A methionine in a short loop between helical stretches marked this site on the target, an Activator of Hsp90 ATPase homologue 1/2-like C-terminal domain-containing protein from Gammaproteobacteria.

Target sequence: MVSEQLSMFEGQSQNPAPTDKPSTIYLTKTVNASNQKVFDQWLMPVFIGEWMFGPKVQQEQVVSLENKVRKGGEFAFKVIRKGTEIEHSGEYIELDVPNKLVFSWSDSLHRSSKSRVTALFQEANNKTRLKIIIKLDPKLYNEKDSLKNQWSARCSALAAKFK

Starting nanobody: QVQLVESGGGMVQPGGSLRLSCAASGFTFDYYFMAWVRRAPGKGPEWVSTISKRGGDGYYADSVKGRFTISRDNAKNTLYLQMNSLKPEDTALYYCARVDLTSYRPGQPPSDYWGQGTQVTVSS

The two are predicted to dock like this:
């Protein structure tokens, strides 16, 4: 029998623990381009700098973008946001070019958290329905609305590249 | 050994047109995205346009969108830039570049491999 005795501070935990249920963000954006053109916006670091970290999203300065877009490849996107350097990093888990991209997503503000992002590129009628599905790390439960707003702005900036 | 040789620059009046060419050798041309980068006097390198491996998709900086057209002929290992409605601010040394898909830093070209450049001068 494992002891259930906790530290002397057991009764001092006033904040609820993060839930063990995943919190999921869903975003959809129609883009006036083929799925290959929309997918290519993830391939090129210079494009990532324009739509993901550009002025239409928030005031940020790109420091460096490293991006190895292949299964098991890693990325590291470093920006300065209001004087603070933030690194977004992760690993590409799945690629079905030009239809699907799955990657992990972490940032230096939440070092132990790791979310899973799925991007679906569904072409119809000469346009692409971009679906972003983010399975958030439970530790980010208080950040859901902020993260949804940030990713929504990124999707809008991406769509604005194709009129 | 990778070689990129630009040509077709020159002097034109505002509103004029030029077509730049880039002859590529020393690598498998159609395995790579290709780009045009320019450097105006006293400025750092500025990305102008990128084209996909097969030439079906072109991408453009906002400053040139609608005026410039990137294309490629993979049978001839040649990259092109058609420049229409030229403006004095388009005056620059134009470089052909092989795209580096792994890294980017602002103020540097998006490639480790680029040519010697061809001068475009638009004078009023």
């Amino acid at each position: 029998m494992v002891s259930e005795q906790l530290s002397m501070f057991e009764g001092q935990s006033q904040n609820p623990a993060p839930t063990d249920k995943p919190s999921t963000i869903y975003l959809t954006k129609t883009v006036n381009a083929s799925n290959q053109k929309v997918f290519d916006q993830w391939l090129m670091p210079v494009f990532i700098g324009e739509w993901m970290f550009g002025p239409k999203v928030q005031q940020e300065q790109v420091v460096s973008l490293e991006n190895k877009v292949r299964k098991g490849g890693e990325f590291a996107f470093k920006v300065i946001r209001k004087g603070t350097e933030i690194e977004h990093s992760g690993e590409y888990i799945e690629l079905d070019v030009p239809n699907k991209l799955v990657f992990s997503w972490s940032d230096s503000l939440h070092r132990s958290s790791k979310s899973r992002v799925t991007a679906l590129f569904q072409e119809a009628n000469n346009k692409t329905r971009l679906k972003i599905i983010i399975k958030l790390d439970p530790k980010l439960y208080n950040e859901k609305d902020s993260l949804k707003n940030q990713w929504s702005a990124r999707c809008s900036a991406l769509a604005a590249k194709f009129k | 050994q990778v070689q990129l040789v630009e040509s077709g620059g020159g002097m034109v009046q505002p509103g004029g047109s030029l077509r730049l060419s880039c002859a590529a050798s020393g690598f498998t041309f159609d395995y790579y995205f290709m780009a045009w980068v320019r450097r105006a006097p006293g400025k750092g390198p500025e990305w102008v346009s990128t084209i996909s491996k097969r030439g079906g998709d072109g991408y453009y900086a906002d400053s040139v969108k609608g005026r410039f057209t990137i294309s490629r002929d993979n049978a001839k290992n040649t990259l092109y830039l058609q420049m229409n409605s030229l403006k004095p601010e388009d005056t620059a040394l134009y470089y052909c570049a092989r795209v580096d898909l792994t890294s980017y830093r602002p103020g540097q070209p998006p490639s480790d491999y680029w040519g010697q450049g061809t001068q475009v001068t638009v004078s009023s």

Numbering ran sequentially along each chain, not by an antibody scheme. Structures and outcomes alike were computed, with predictions rather than assays deciding each comparison.

## Design 1: Y59G

In the Y59G variant, predicted binding was weaker than in the starting nanobody, which remained the running best. The substitution removed an aromatic side chain from CDR2. Neither molecule could be placed reliably on the target, so contacts offered no explanation.

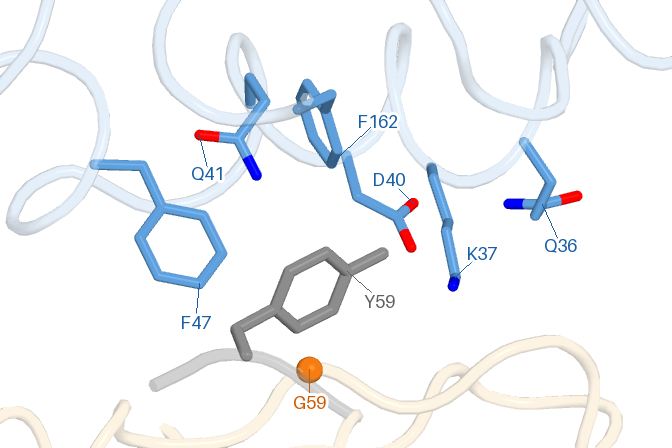
Y59G, with the old side chain in gray, the new residue in orange and target residues, including Lys37, Asp40 and Phe47, in blue. Here and below, any dashes link polar atoms that lie close in one sampled model; the text follows the consensus of the predictions, so the two can differ.

## Design 2: F33L+T102S

F33L+T102S seemed to hurt predicted binding and was dropped. It took an aromatic ring from CDR1 and a methyl group from CDR3. The pose stayed uncertain, leaving the cause open.

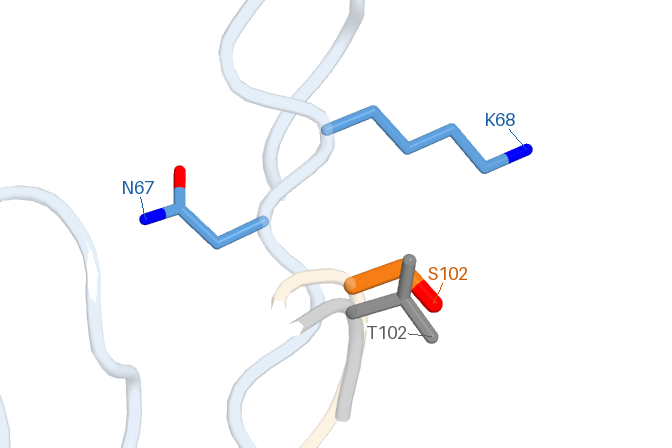
T102S with target Asn67 and Lys68.

## Design 3: P106M

Modeling suggested that, upon P106M, the binder lost affinity. Replacing a rigid proline may have loosened CDR3, but there was no dependable pose to check. The starting sequence stayed.

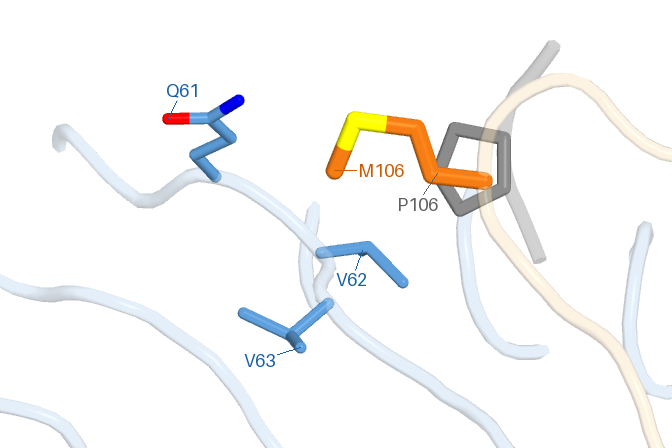
P106M with target Gln61, Val62 and Val63.

## Design 4: D100N+L101P

D100N+L101P was computationally classed as affinity-enhancing and became the running best. A credible pose emerged, in which CDR3's Asn100 grazed target Pro45, and Pro101 brushed target Leu43, Met44, Pro45 and Asn67. Such light contacts suggested an indirect benefit, perhaps from removing a charge near a hydrophobic patch or stiffening the loop. Neither substitution was tested alone.

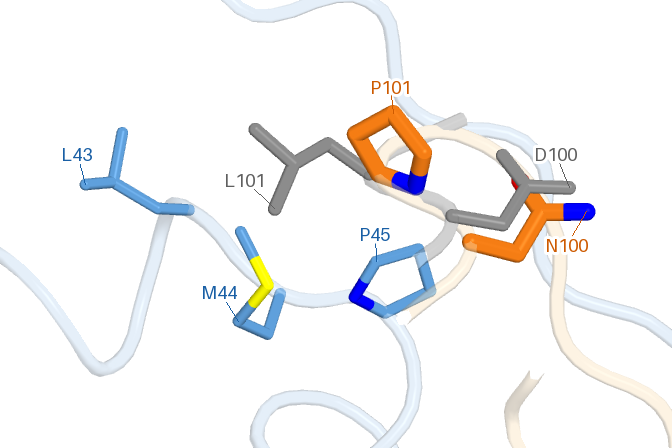
D100N+L101P with target Leu43, Met44 and Pro45.

## Design 5: Y59W+T102L

With Y59W+T102L, modeled binding was weaker than in the running best, and the pair was discarded. Binder Tyr59 had rested against target Lys37, Phe47 and Phe162 and hydrogen-bonded to Asp40, while binder Thr102 had paired backbones with target Asn67. The variant had no reliable pose. Tryptophan's bulk and missing hydroxyl were plausible causes, but the leucine could also have mattered.

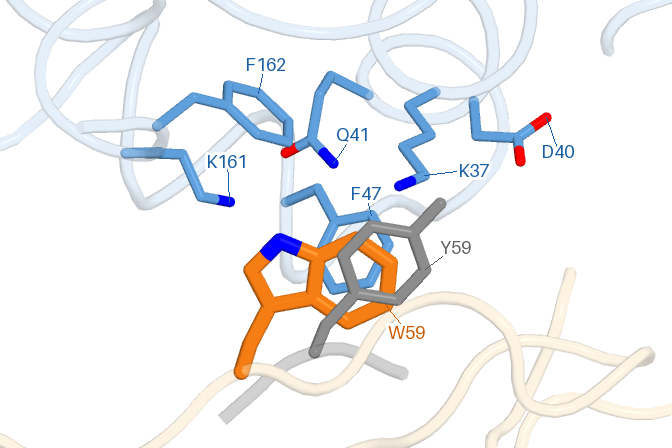
Y59W with target Lys37, Asp40, Phe47 and Phe162.

## Design 6: S103T

S103T seemed binding-neutral in the prediction and was not kept. In CDR3, threonine preserved serine's hydrogen bond to target Glu66 and added packing against it, to no evident benefit.

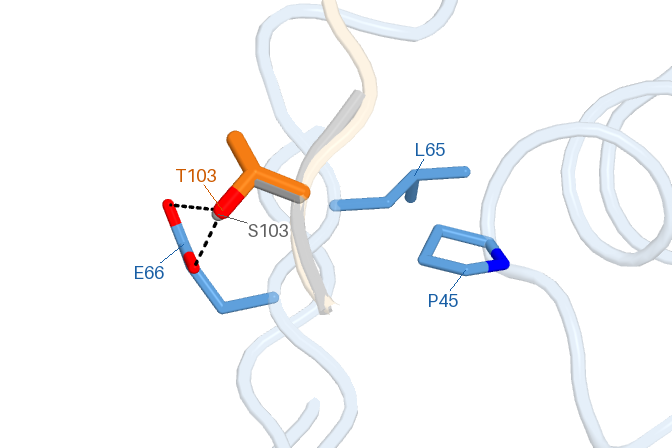
S103T with target Pro45, Leu65 and Glu66.

## Design 7: Y59W+Y104I

Upon Y59W+Y104I, the binder was predicted to lose a great deal of affinity, so the running best stood. In CDR3, Tyr104 had lain against target Pro45, Val46 and Leu65, with a backbone hydrogen bond to Leu65. Binder Tyr59 had engaged the target around Lys37 and Asp40. The pose became uncertain, possibly because both anchors were disturbed at once.

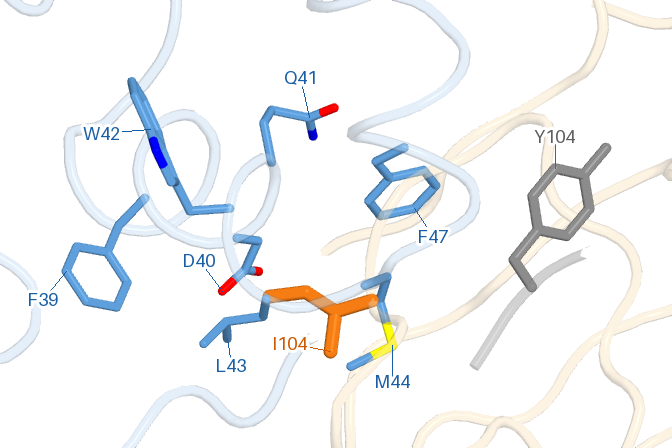
Y104I, with the variant laid onto the earlier design's pose, and target residues including Leu43, Met44 and Phe47.

## Design 8: D57N+S103T

The predicted class for D57N+S103T was affinity-neutral, and neither substitution was adopted here. In CDR2, Asn57 kept aspartate's packing against target Lys37 while removing a like charge near Asp40. Binder Thr103 again bonded to and leaned on target Glu66, but binder Pro110 lost contact with target Val46. Small gains and losses may have cancelled.

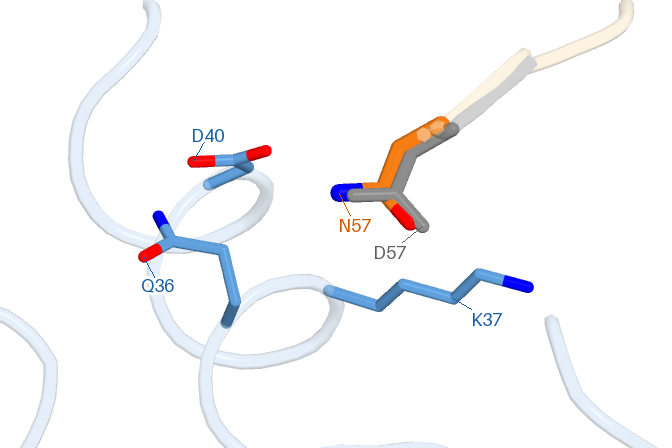
D57N with target Gln36, Lys37 and Asp40.

## Design 9: F33L+Y104F

In the F33L+Y104F variant, computed binding was weaker than in the running best, which was retained. Binder Phe33 had sat against target Asp40 and Met44, and binder Tyr104 against target Pro45, Val46 and Leu65. No trustworthy placement survived. F33L had also featured in design 2, casting suspicion on the lost ring without isolating it.

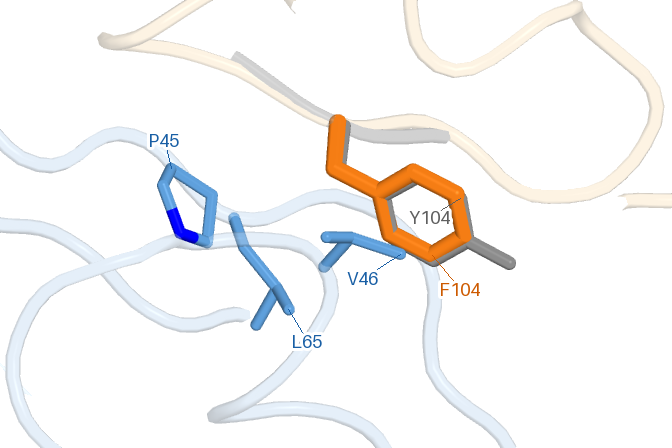
Y104F with target Pro45, Val46 and Leu65.

## Design 10: V99M

V99M seemed to help predicted binding and was carried into the running best. Both side chains at this CDR3 position contacted target Met44, but the longer, flexible methionine probably fitted that nonpolar surface better. The gain came even though binder Thr50 lost contact with target Phe47.

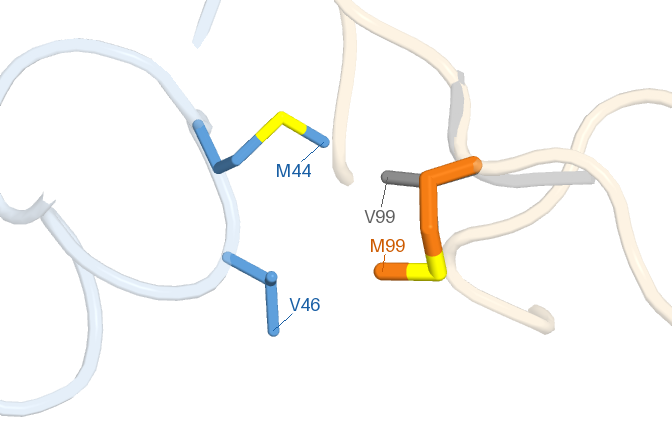
V99M with target Met44 and Val46.

## Design 11: S103A

Modeling suggested that the binder retained its affinity upon S103A. Alanine gave up the hydrogen bond to target Glu66 and only skimmed Pro45, Leu65 and Glu66. That bond apparently contributed little, as is common where water competes for polar groups. Serine stayed.

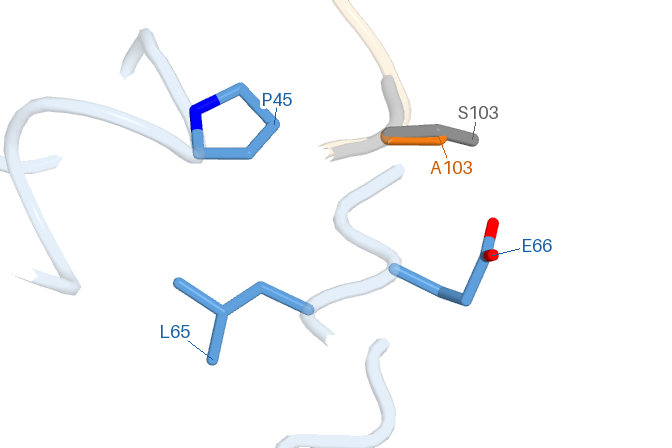
S103A with target Pro45, Leu65 and Glu66.

## Design 12: F33H

F33H was computed to be affinity-reducing and was set aside. Binder Phe33 had spanned target Asp40, Leu43 and Met44, whereas histidine reached only Met44. Binder Arg54 gained a salt bridge to target Asp40, and binder Gly58 and Tyr59 gained hydrogen bonds to target Lys37. These apparently could not replace the packing of a larger, nonpolar ring.

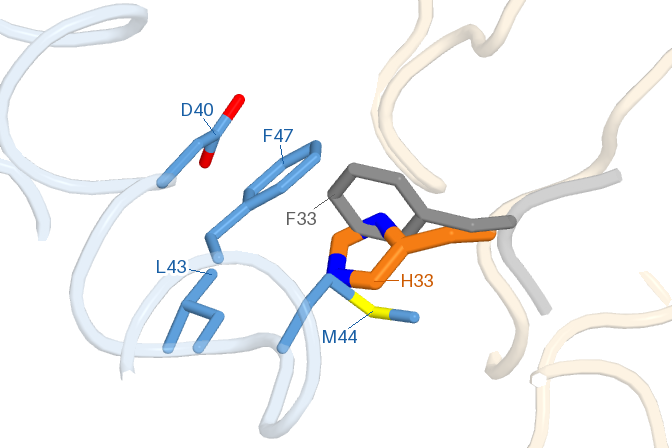
F33H with target Asp40, Leu43, Met44 and Phe47.

## Design 13: F33N+S103Y

With F33N+S103Y, predicted binding fell below that of the running best, and neither was kept. Binder Asn33 held only target Met44, while Tyr103 traded the hydrogen bond for packing against target Ser64 and Glu66. Binder Thr50 met target Met44, and Gly58 and Tyr59 again bonded to target Lys37, but binder Met99 and Arg105 left target Met44 and Ser64, respectively. The resemblance to F33H implicated position 33, without clearing the tyrosine.

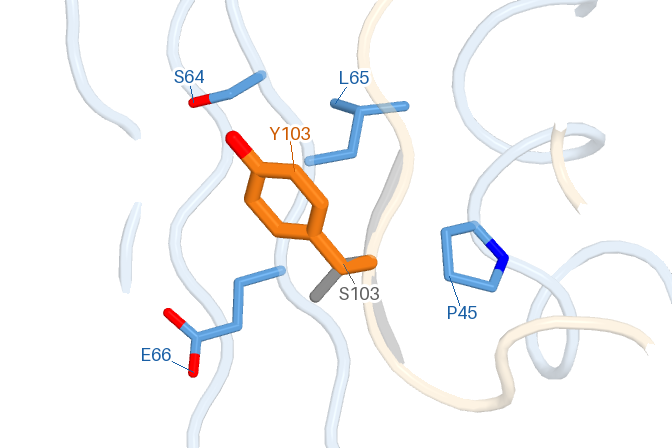
S103Y with target Ser64, Leu65 and Glu66.

## Design 14: S103R+Y104F

S103R+Y104F looked binding-neutral in the model, leaving the running best unchanged. Binder Arg103 lay along target Glu66 and formed a salt bridge with it, while Phe104 reproduced tyrosine's packing and backbone bond. The tyrosine hydroxyl therefore seemed dispensable, unless arginine had masked its loss.

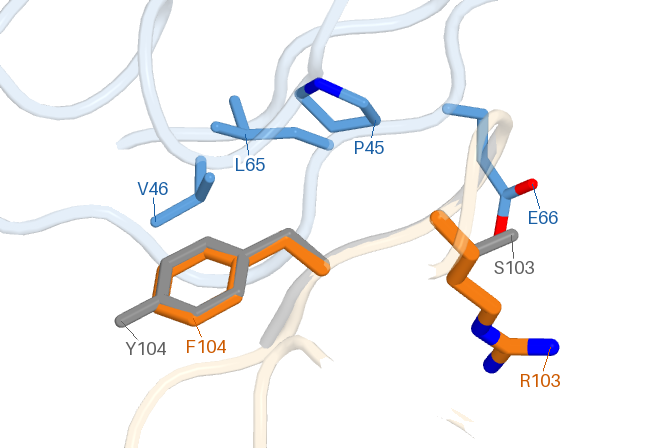
S103R+Y104F with target Pro45, Val46, Leu65 and Glu66.

## Design 15: Y104M

Upon Y104M, the binder lost modeled affinity, so tyrosine stayed. Methionine still contacted target Pro45, Val46 and Leu65 and kept the backbone bond, so the contacts did not explain the loss. A flat, rigid ring may suit the proline surface better than a flexible chain.

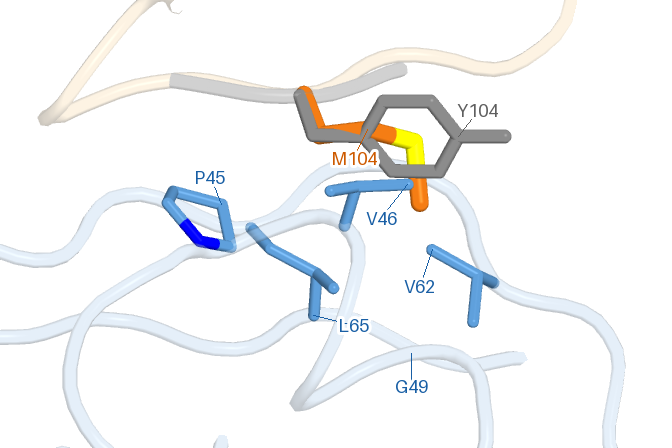
Y104M with target Pro45, Val46 and Leu65.

## Design 16: G55S+D57N

G55S+D57N was predicted to be affinity-enhancing and became the running best. In CDR2, Ser55 settled against target Gln36, where glycine had made no lasting contact. Binder Asn57 stayed on target Lys37 without a like charge near Asp40, though binder Tyr104 lost its packing against target Leu65. Because D57N had brought no gain in design 8, serine seemed the likelier contributor, but the backgrounds differed and the pair may have acted together.

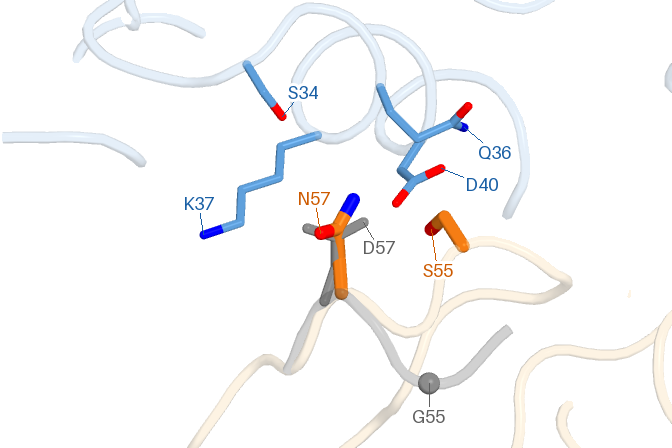
G55S+D57N with target Ser34, Gln36, Lys37 and Asp40.

## The overall best

Design 16, carrying G55S+D57N+V99M+D100N+L101P, was predicted to bind far better than the start, with moderate confidence in its interface.

Final sequence: QVQLVESGGGMVQPGGSLRLSCAASGFTFDYYFMAWVRRAPGKGPEWVSTISKRSGNGYYADSVKGRFTISRDNAKNTLYLQMNSLKPEDTALYYCARMNPTSYRPGQPPSDYWGQGTQVTVSS

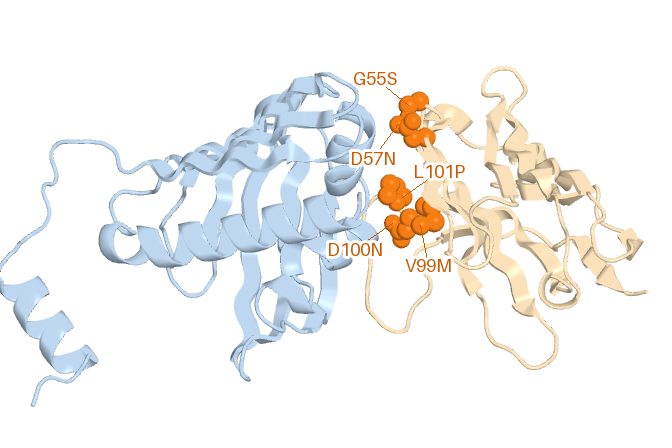
The final complex, with the target in pale blue, the binder in pale orange and side chains that differ from the start as orange spheres.

## What the target wanted

The predictions favored nonpolar cover for target Met44: methionine at binder position 99 and phenylalanine at 33, whose ring also reached target Asp40, Leu43 and Phe47. They favored an aromatic ring at 104 over target Pro45 and Val46, with the backbones of binder 102 and 104 bonded to the target strand at Asn67 and Leu65. The binder's Asn100 and Pro101 helped as a pair, perhaps by shaping CDR3.

Along the target helix bearing Gln36, Lys37 and Asp40, the preferred binder offered small, neutral polar residues at 55 and 57, and Tyr59 to lie against Lys37 and hydrogen-bond to Asp40. Binder position 103 was tolerant, and extra contact with target Glu66 brought no evident gain. The predictions argued against histidine at 33, methionine at 104 or 106, and glycine at 59. Less certainly, since they were tested only in pairs, they also disfavored leucine or asparagine at 33, tryptophan at 59, serine or leucine at 102, and isoleucine at 104.